# Shaping a minibinder for the DnaB helicase

DnaB is the helicase that unwinds DNA during bacterial replication. Our target comes from its actinomycete version and may represent just one domain.

Target sequence: MAVADEFSRPSPTAPEYDRQPPQDVAAEQSVLGGMLLSKDAIADVVEVLHGNDFYRPAHQVIFDCILDLYGRGEPADAITVAAELNRTDQLSKMGGAVYLHTLIASTPTAANAGYYAAIVAEQAVLRRLVEAGTRVVQLGYGAAGGRGDVDDIVDRA

Starting minibinder, 65 residues: SSSPRESVENISKVFAALLEGDYASARYLYSQLSPFDRLLFEAAAEIFSEEDARRLVDRVRRLNQ

Predicted starting complex, target first:
Amino acid sequence: MAVADEFSRPSPTAPEYDRQPPQDVAAEQSVLGGMLLSKDAIADVVEVLHGNDFYRPAHQVIFDCILDLYGRGEPADAITVAAELNRTDQLSKMGGAVYLHTLIASTPTAANAGYYAAIVAEQAVLRRLVEAGTRVVQLGYGAAGGRGDVDDIVDRA
Amino acid sequence: SSSPRESVENISKVFAALLEGDYASARYLYSQLSPFDRLLFEAAAEIFSEEDARRLVDRVRRLNQ
Repeated sequence: MAVADEFSRPSPTAPEYDRQPPQDVAAEQSVLGGMLLSKDAIADVVEVLHGNDFYRPAHQVIFDCILDLYGRGEPADAITVAAELNRTDQLSKMGGAVYLHTLIASTPTAANAGYYAAIVAEQAVLRRLVEAGTRVVQLGYGAAGGRGDVDDIVDRA
Repeated sequence: SSSPRESVENISKVFAALLEGDYASARYLYSQLSPFDRLLFEAAAEIFSEEDARRLVDRVRRLNQ
């Protein structure tokens, strides 16, 4: 929390200011679990998502690894992805091979991967919209030069 | 000032016109934005890919049905 500013713990910020960015980690896990279970899920997901749509950095790493294996025509399952992440020294950073099995276990069916991918994509654009709003607020504080008047901030735009 | 929902709807209309290639409408809609909404649009345009803009437009259209 809080940040304070992106910050460290906050004081609470102001409270609602400590809200987590738009995200649905369970949907991200279901996407990745489906991709590890089925090539058809990979094909469905790539029509909808890019790696930078994931909220969790570890999920982006796993996603990019799956796509790299898939594009090379190699299997992309929990074993092959773990081996590839280990080869590039990324496996421990994303929670080890155990986490890949957790993704699979949390995924009741690969057939819904495209549905969950749409949820992840929507959260990503909402998160980018929050970033845009944050930039406007920061710009206003910097441009105001200490005046702090909301009307002046808006007028400078 | 407009509510956050109104601000998002307003900038979404500009993105929708741009995505359709209707630049005259985009220019008009942009000119009607409040100063705050104009800043929000410009910040979003720097961050969004074309796909992000389409995702936003689609979401707003669903919410207005």

The site is largely helical. Target V125, L126, L129, A132 and V136 form a nonpolar strip bordered by charged E122, R128 and R135, with V48, H50 and D53 nearby. The binder faces it mainly with helices 3 and 4 and the loop between them.

Every structure and outcome here is computed, not measured. Each step mutates the incumbent, the best design so far.

## 1. E51->F + D52->Y

With E51->F + D52->Y installed, the binder is predicted to be far inferior. In helix 4, E51 hydrogen-bonds to target H50 and D52 forms a salt bridge with target R128. The aromatic replacements remove both charges, and no reliable pose emerges. Neither mutation can be blamed individually.

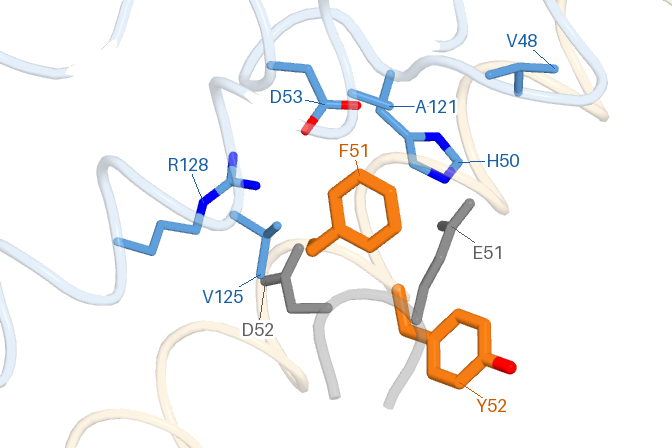
E51->F + D52->Y near target H50, D53 and R128, with old side chains gray, new ones orange and target residues blue. Each close-up shows one of several predicted models, with close polar atoms joined by dashes; the text counts only contacts that most of the models share.

## 2. R55->L

When R55->L is applied, predicted binding weakens. Binder R55 reaches from helix 4 to pair with target D53, hydrogen-bond to the V48 backbone and rest against A121 and V125. Leucine offers only nonpolar contact, which probably explains why the complex becomes uncertain.

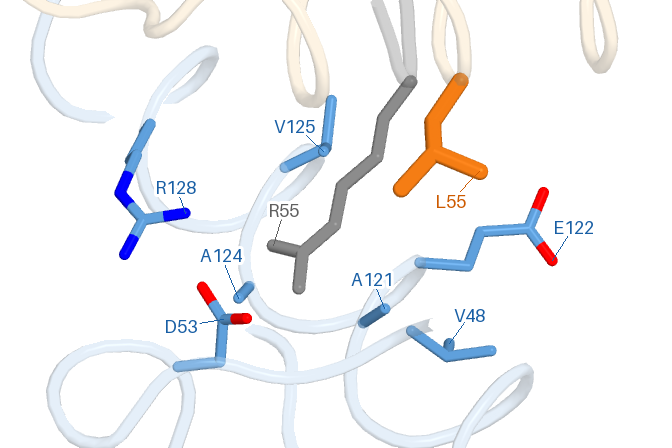
R55->L beside target V48, D53, A121 and V125.

## 3. D52->E

Adding D52->E should make binding much weaker. The charge survives, yet the model can no longer place the binder with confidence. Aspartate bridges to target R128 while sitting near the like-charged D53, so there may be little room for a longer acid.

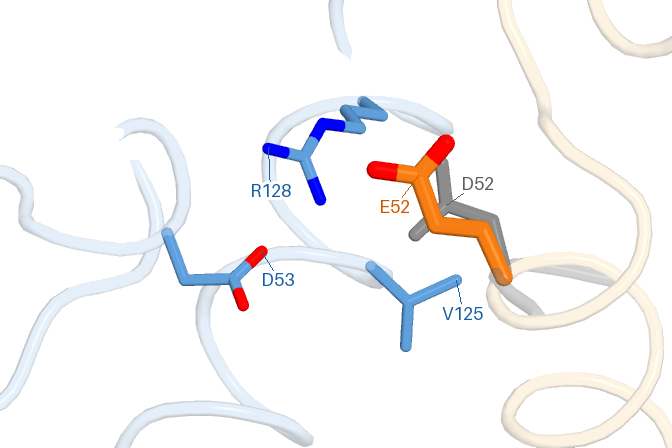
D52->E with target D53, V125 and R128.

## 4. L18->E

As for L18->E, the binder ends up with better predicted binding. Neither side chain at this helix 1 position touches the target consistently, so contacts do not explain the gain. This variant becomes the incumbent.

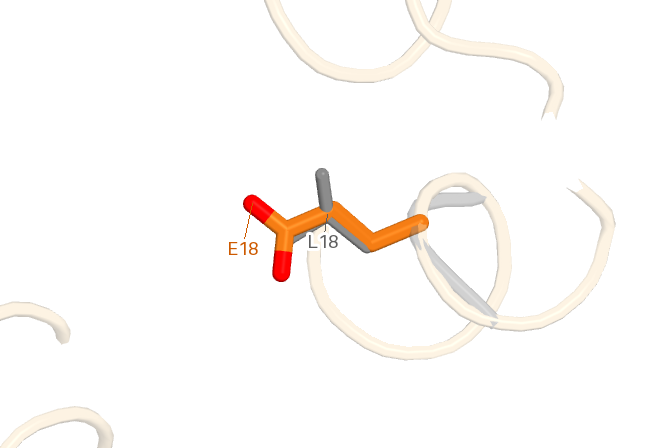
L18->E, with no target residue close enough to draw.

## 5. L39->A

L39->A is predicted to strengthen binding greatly. In helix 3, leucine touches target V136, I153 and V154, while alanine keeps only V136. A smaller side chain may let the helix seat more comfortably, despite the lost contacts. The mutation joins L18->E in the incumbent.

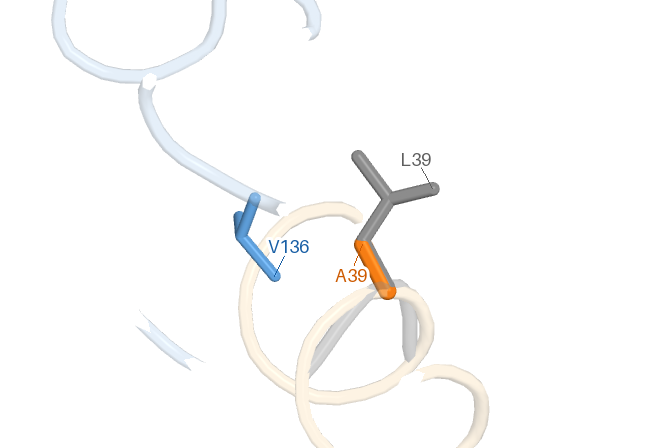
L39->A next to target V136.

## 6. F36->Q

With F36->Q, the binder looks far inferior in the prediction. The helix 3 phenylalanine lies against target V136 and I153. Glutamine leaves them for target Y141, which binder A39 now touches too. Those new contacts seem a poor substitute for a ring covering nonpolar surface.

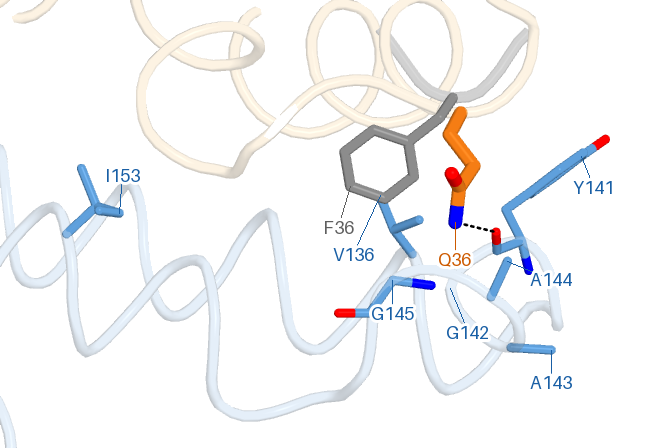
F36->Q among target V136, Y141 and I153.

## 7. R55->Y

When R55->Y is applied, the hold on the target should weaken sharply. As with leucine, no dependable pose appears. Tyrosine can donate a hydrogen bond but lacks a positive charge for target D53, suggesting that arginine's charge and flexible reach matter here.

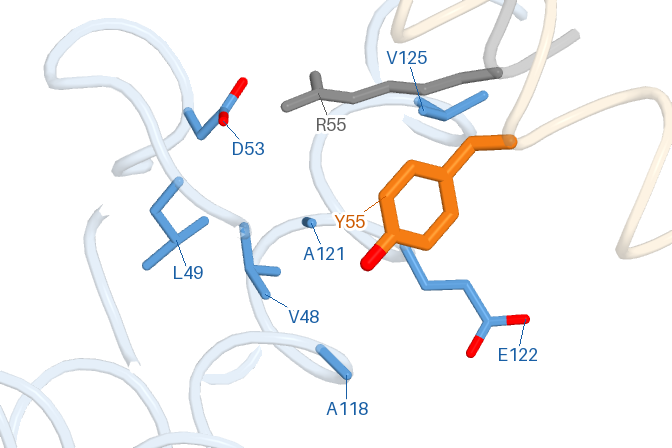
R55->Y near target V48, D53, A121 and V125.

## 8. A43->E

Adding A43->E should leave binding about the same. Glutamate keeps this helix 3 position's contact with target A132, reaches V136 and forms a salt bridge with R135. The cost of shedding water from a charged group may cancel the benefit. The incumbent keeps alanine.

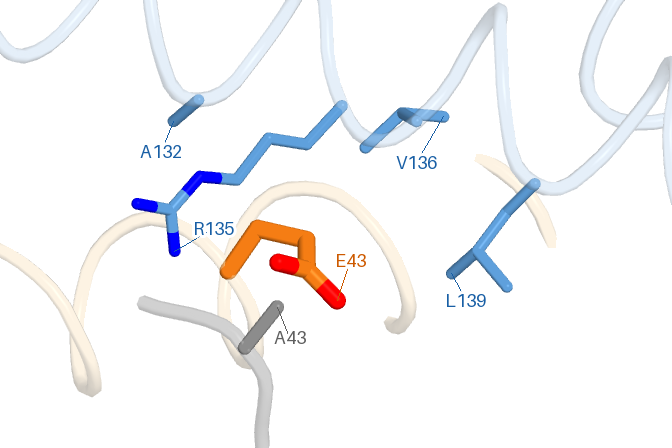
A43->E alongside target A132, R135 and V136.

## 9. A39->N

As for A39->N, the binder is expected to bind worse. Asparagine still touches target V136, but its amide gains no hydrogen bond. Since alanine also beats leucine here, small size is the likely advantage.

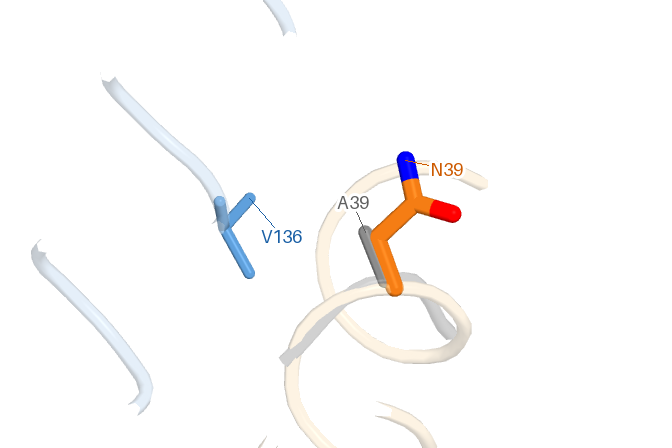
A39->N facing target V136.

## 10. F36->L + F48->I

F36->L + F48->I greatly weakens predicted binding. Binder F36 covers target V136 and I153, while F48, in the loop, nestles against V125, R128 and L129. Both replacements are hydrophobic, yet the pose becomes unreliable. Ring shape may matter at either position or both.

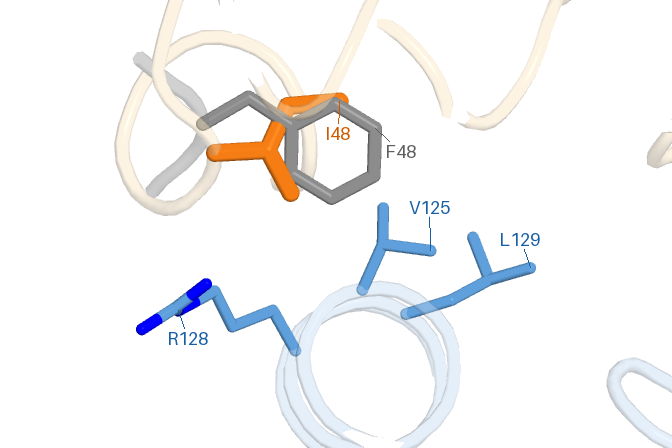
The F48->I half of the pair, with target V125, R128 and L129.

## 11. F36->L + F48->W

With F36->L + F48->W installed, the modelled binder is far inferior. Position 48 now offers a larger ring to target V125, R128 and L129, but again no convincing complex forms. Because this step shares F36->L with the previous one, it cannot establish what position 48 tolerates.

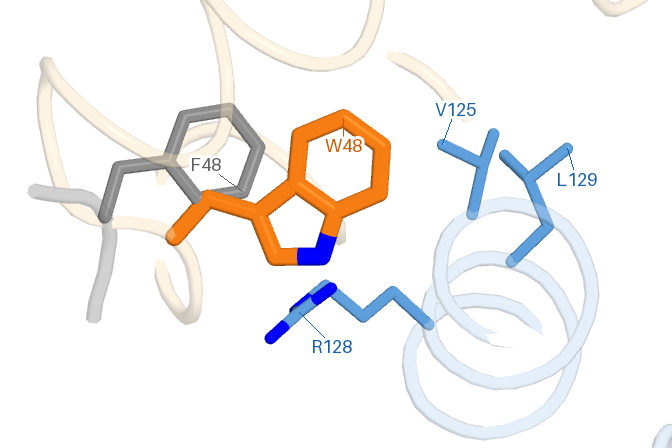
The F48->W half of the pair, against target V125, R128 and L129.

## 12. P4->A + R59->Y

When P4->A + R59->Y is applied, binding should strengthen. In helix 1, alanine gives up proline's contacts with target D152 and I153. In helix 4, tyrosine keeps arginine's contacts with target E122 and L126, losing the E122 salt bridge but also a like-charge encounter with target R156.

Relieving that repulsion may help, though the credit cannot be divided between the mutations. Both enter the incumbent.

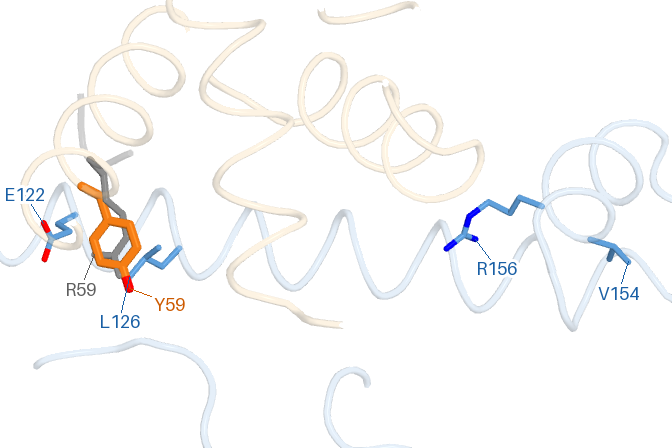
The R59->Y half of the pair, near target E122, L126 and R156.

## 13. P35->G + A39->L

Adding P35->G + A39->L should make binding weaker. Position 35, in helix 3, has no lasting target contact before or after. Leucine still meets target V136, but the binder shifts. This fits the preference for a small residue at 39, although glycine's flexibility could also contribute.

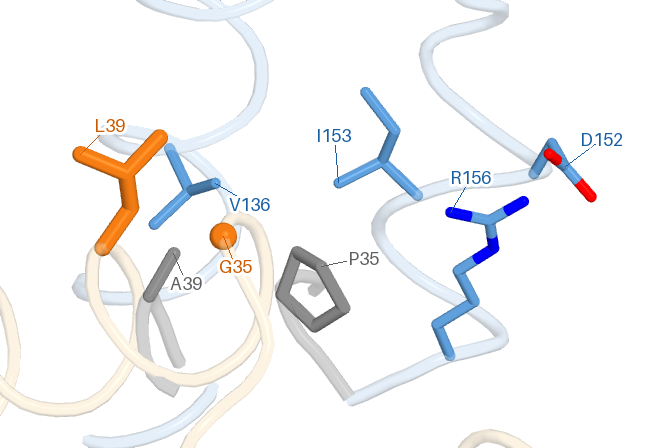
P35->G + A39->L with target V136, D152, I153 and R156.

## 14. I11->R + D52->E

As for I11->R + D52->E, predicted binding ends up far worse, and the pose is uncertain. I11, in helix 1, only grazes target L129, while D52 touches target V125 and pairs with R128. D52->E alone was very damaging in step 3, so it could account for the result, leaving arginine's effect unknown.

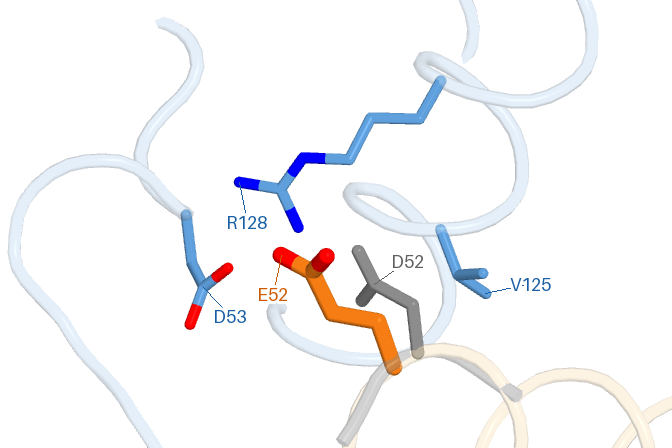
The D52->E half of the pair, beside target D53, V125 and R128.

## 15. F48->W

F48->W alone is expected to weaken binding greatly. Tryptophan keeps target R128 and L129 and hydrogen-bonds to the R128 backbone, but loses V125 as the binder moves.

Binder E51 and R55 now engage target H50, and binder L56 reaches L129. Meanwhile, binder I47 loses target R128, D52 loses V125 and R55 loses A121. The larger ring appears to push its neighbours out of place.

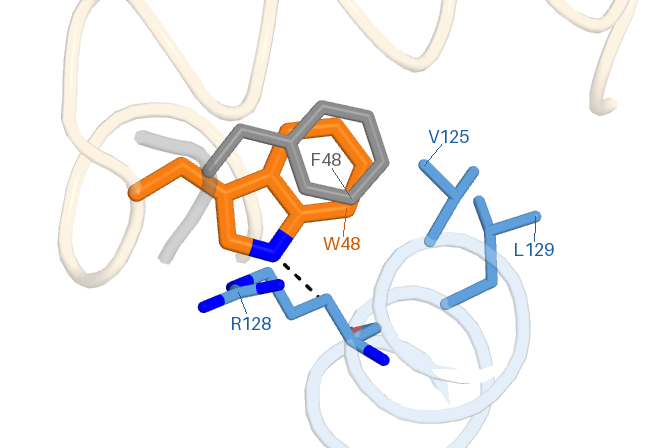
F48->W at target V125, R128 and L129.

## 16. A39->L + E51->R

With A39->L + E51->R, the prediction is an inferior binder. Glutamate only brushes target V48 and H50, whereas arginine hydrogen-bonds to H50 and the V48 backbone. Leucine keeps the contact with target V136. Its bulk may outweigh the new bonds, but E51->R is not tested alone.

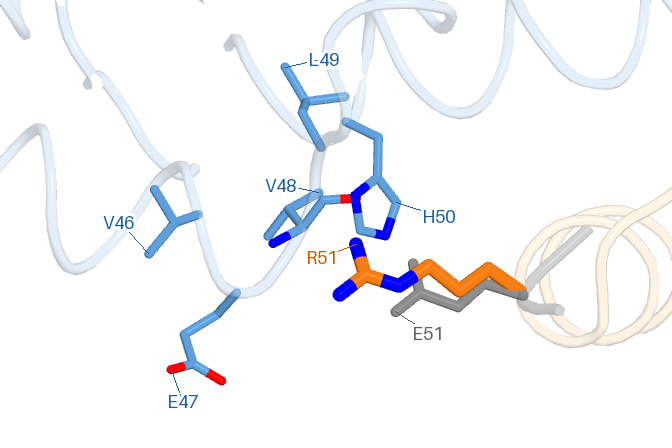
The E51->R half of the pair, near target V48 and H50.

## 17. F36->N + L40->Q

When F36->N + L40->Q is applied, modelled binding weakens sharply. Asparagine loses target V136. Glutamine, also in helix 3, trades leucine's contacts with target A132 and V136 for L129, hydrogen-bonding to the backbone of L129 and G133.

The binder shifts, breaking its E46 salt bridge to target R135 and pulling its I47 off E131 and R135. Polar side chains seem ill suited to this nonpolar patch, though their separate effects are unknown.

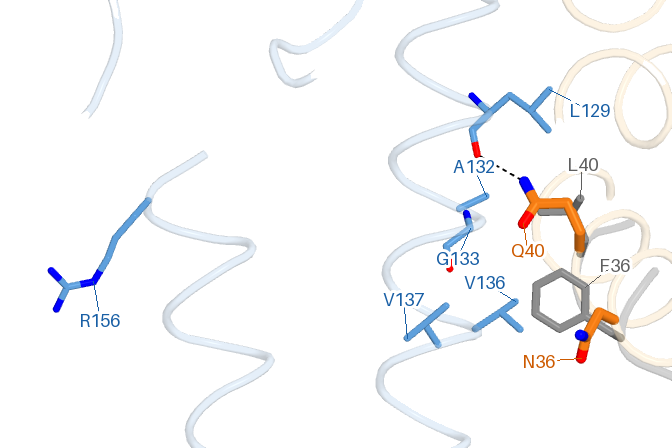
F36->N + L40->Q around target L129, A132, G133 and V136.

## 18. P35->I + Y59->F

Adding P35->I + Y59->F should make binding weaker. Position 35 still makes no consistent contact, and phenylalanine touches target E122 and L126 just as tyrosine does, yet the pose moves. The contacts do not reveal whether the lost proline or the lost hydroxyl matters.

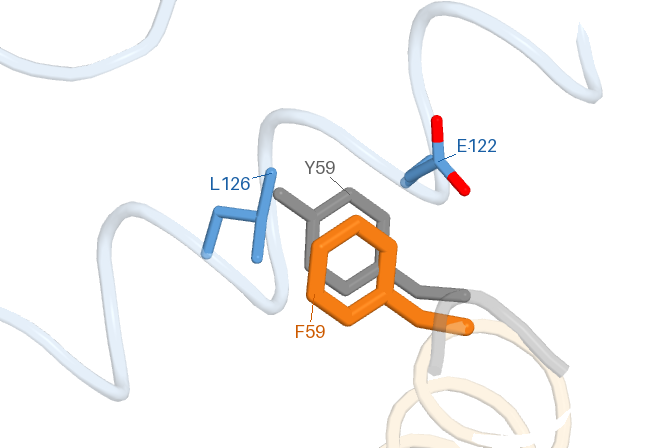
The Y59->F half of the pair, with target E122 and L126.

## What this target wants

The best design is the incumbent from step 12, carrying P4->A + L18->E + L39->A + R59->Y. It is predicted to bind far better than the starting design, with a confidently modelled interface.

Final sequence: SSSARESVENISKVFAAELEGDYASARYLYSQLSPFDRALFEAAAEIFSEEDARRLVDYVRRLNQ

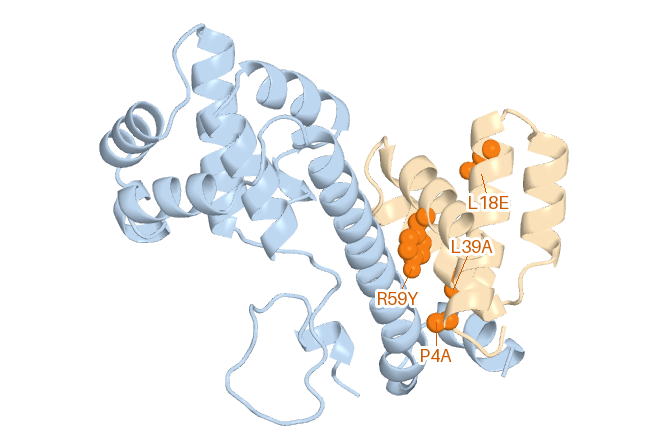
The final complex, with the target pale blue, the binder pale orange and the mutated side chains as orange spheres.

The predictions favor a closely fitted hydrophobic face. Binder F36 and L40 cover the area around target V136, with a small alanine at 39, while I47 lies along target R128 to R135 and V8 touches L129. Binder F48 suits the patch of target V125, R128 and L129 better than tryptophan does.

Around that face, they favor precisely placed charges: a short acid at binder position 52 for target R128, and arginine at 55 for target D53 and the V48 backbone. Binder E46 and R62 pair with target R135 and E122, though neither is varied. Position 43 accepts alanine or glutamate. Tyrosine at 59, against target E122 and L126, is supported only together with P4->A, and the gain from E18 remains unexplained.

The predictions argue against polar residues at 36, extra bulk at 39 or 48, a longer acid at 52 and uncharged replacements at 55. On this target, they reward preserving the fit more than adding contacts.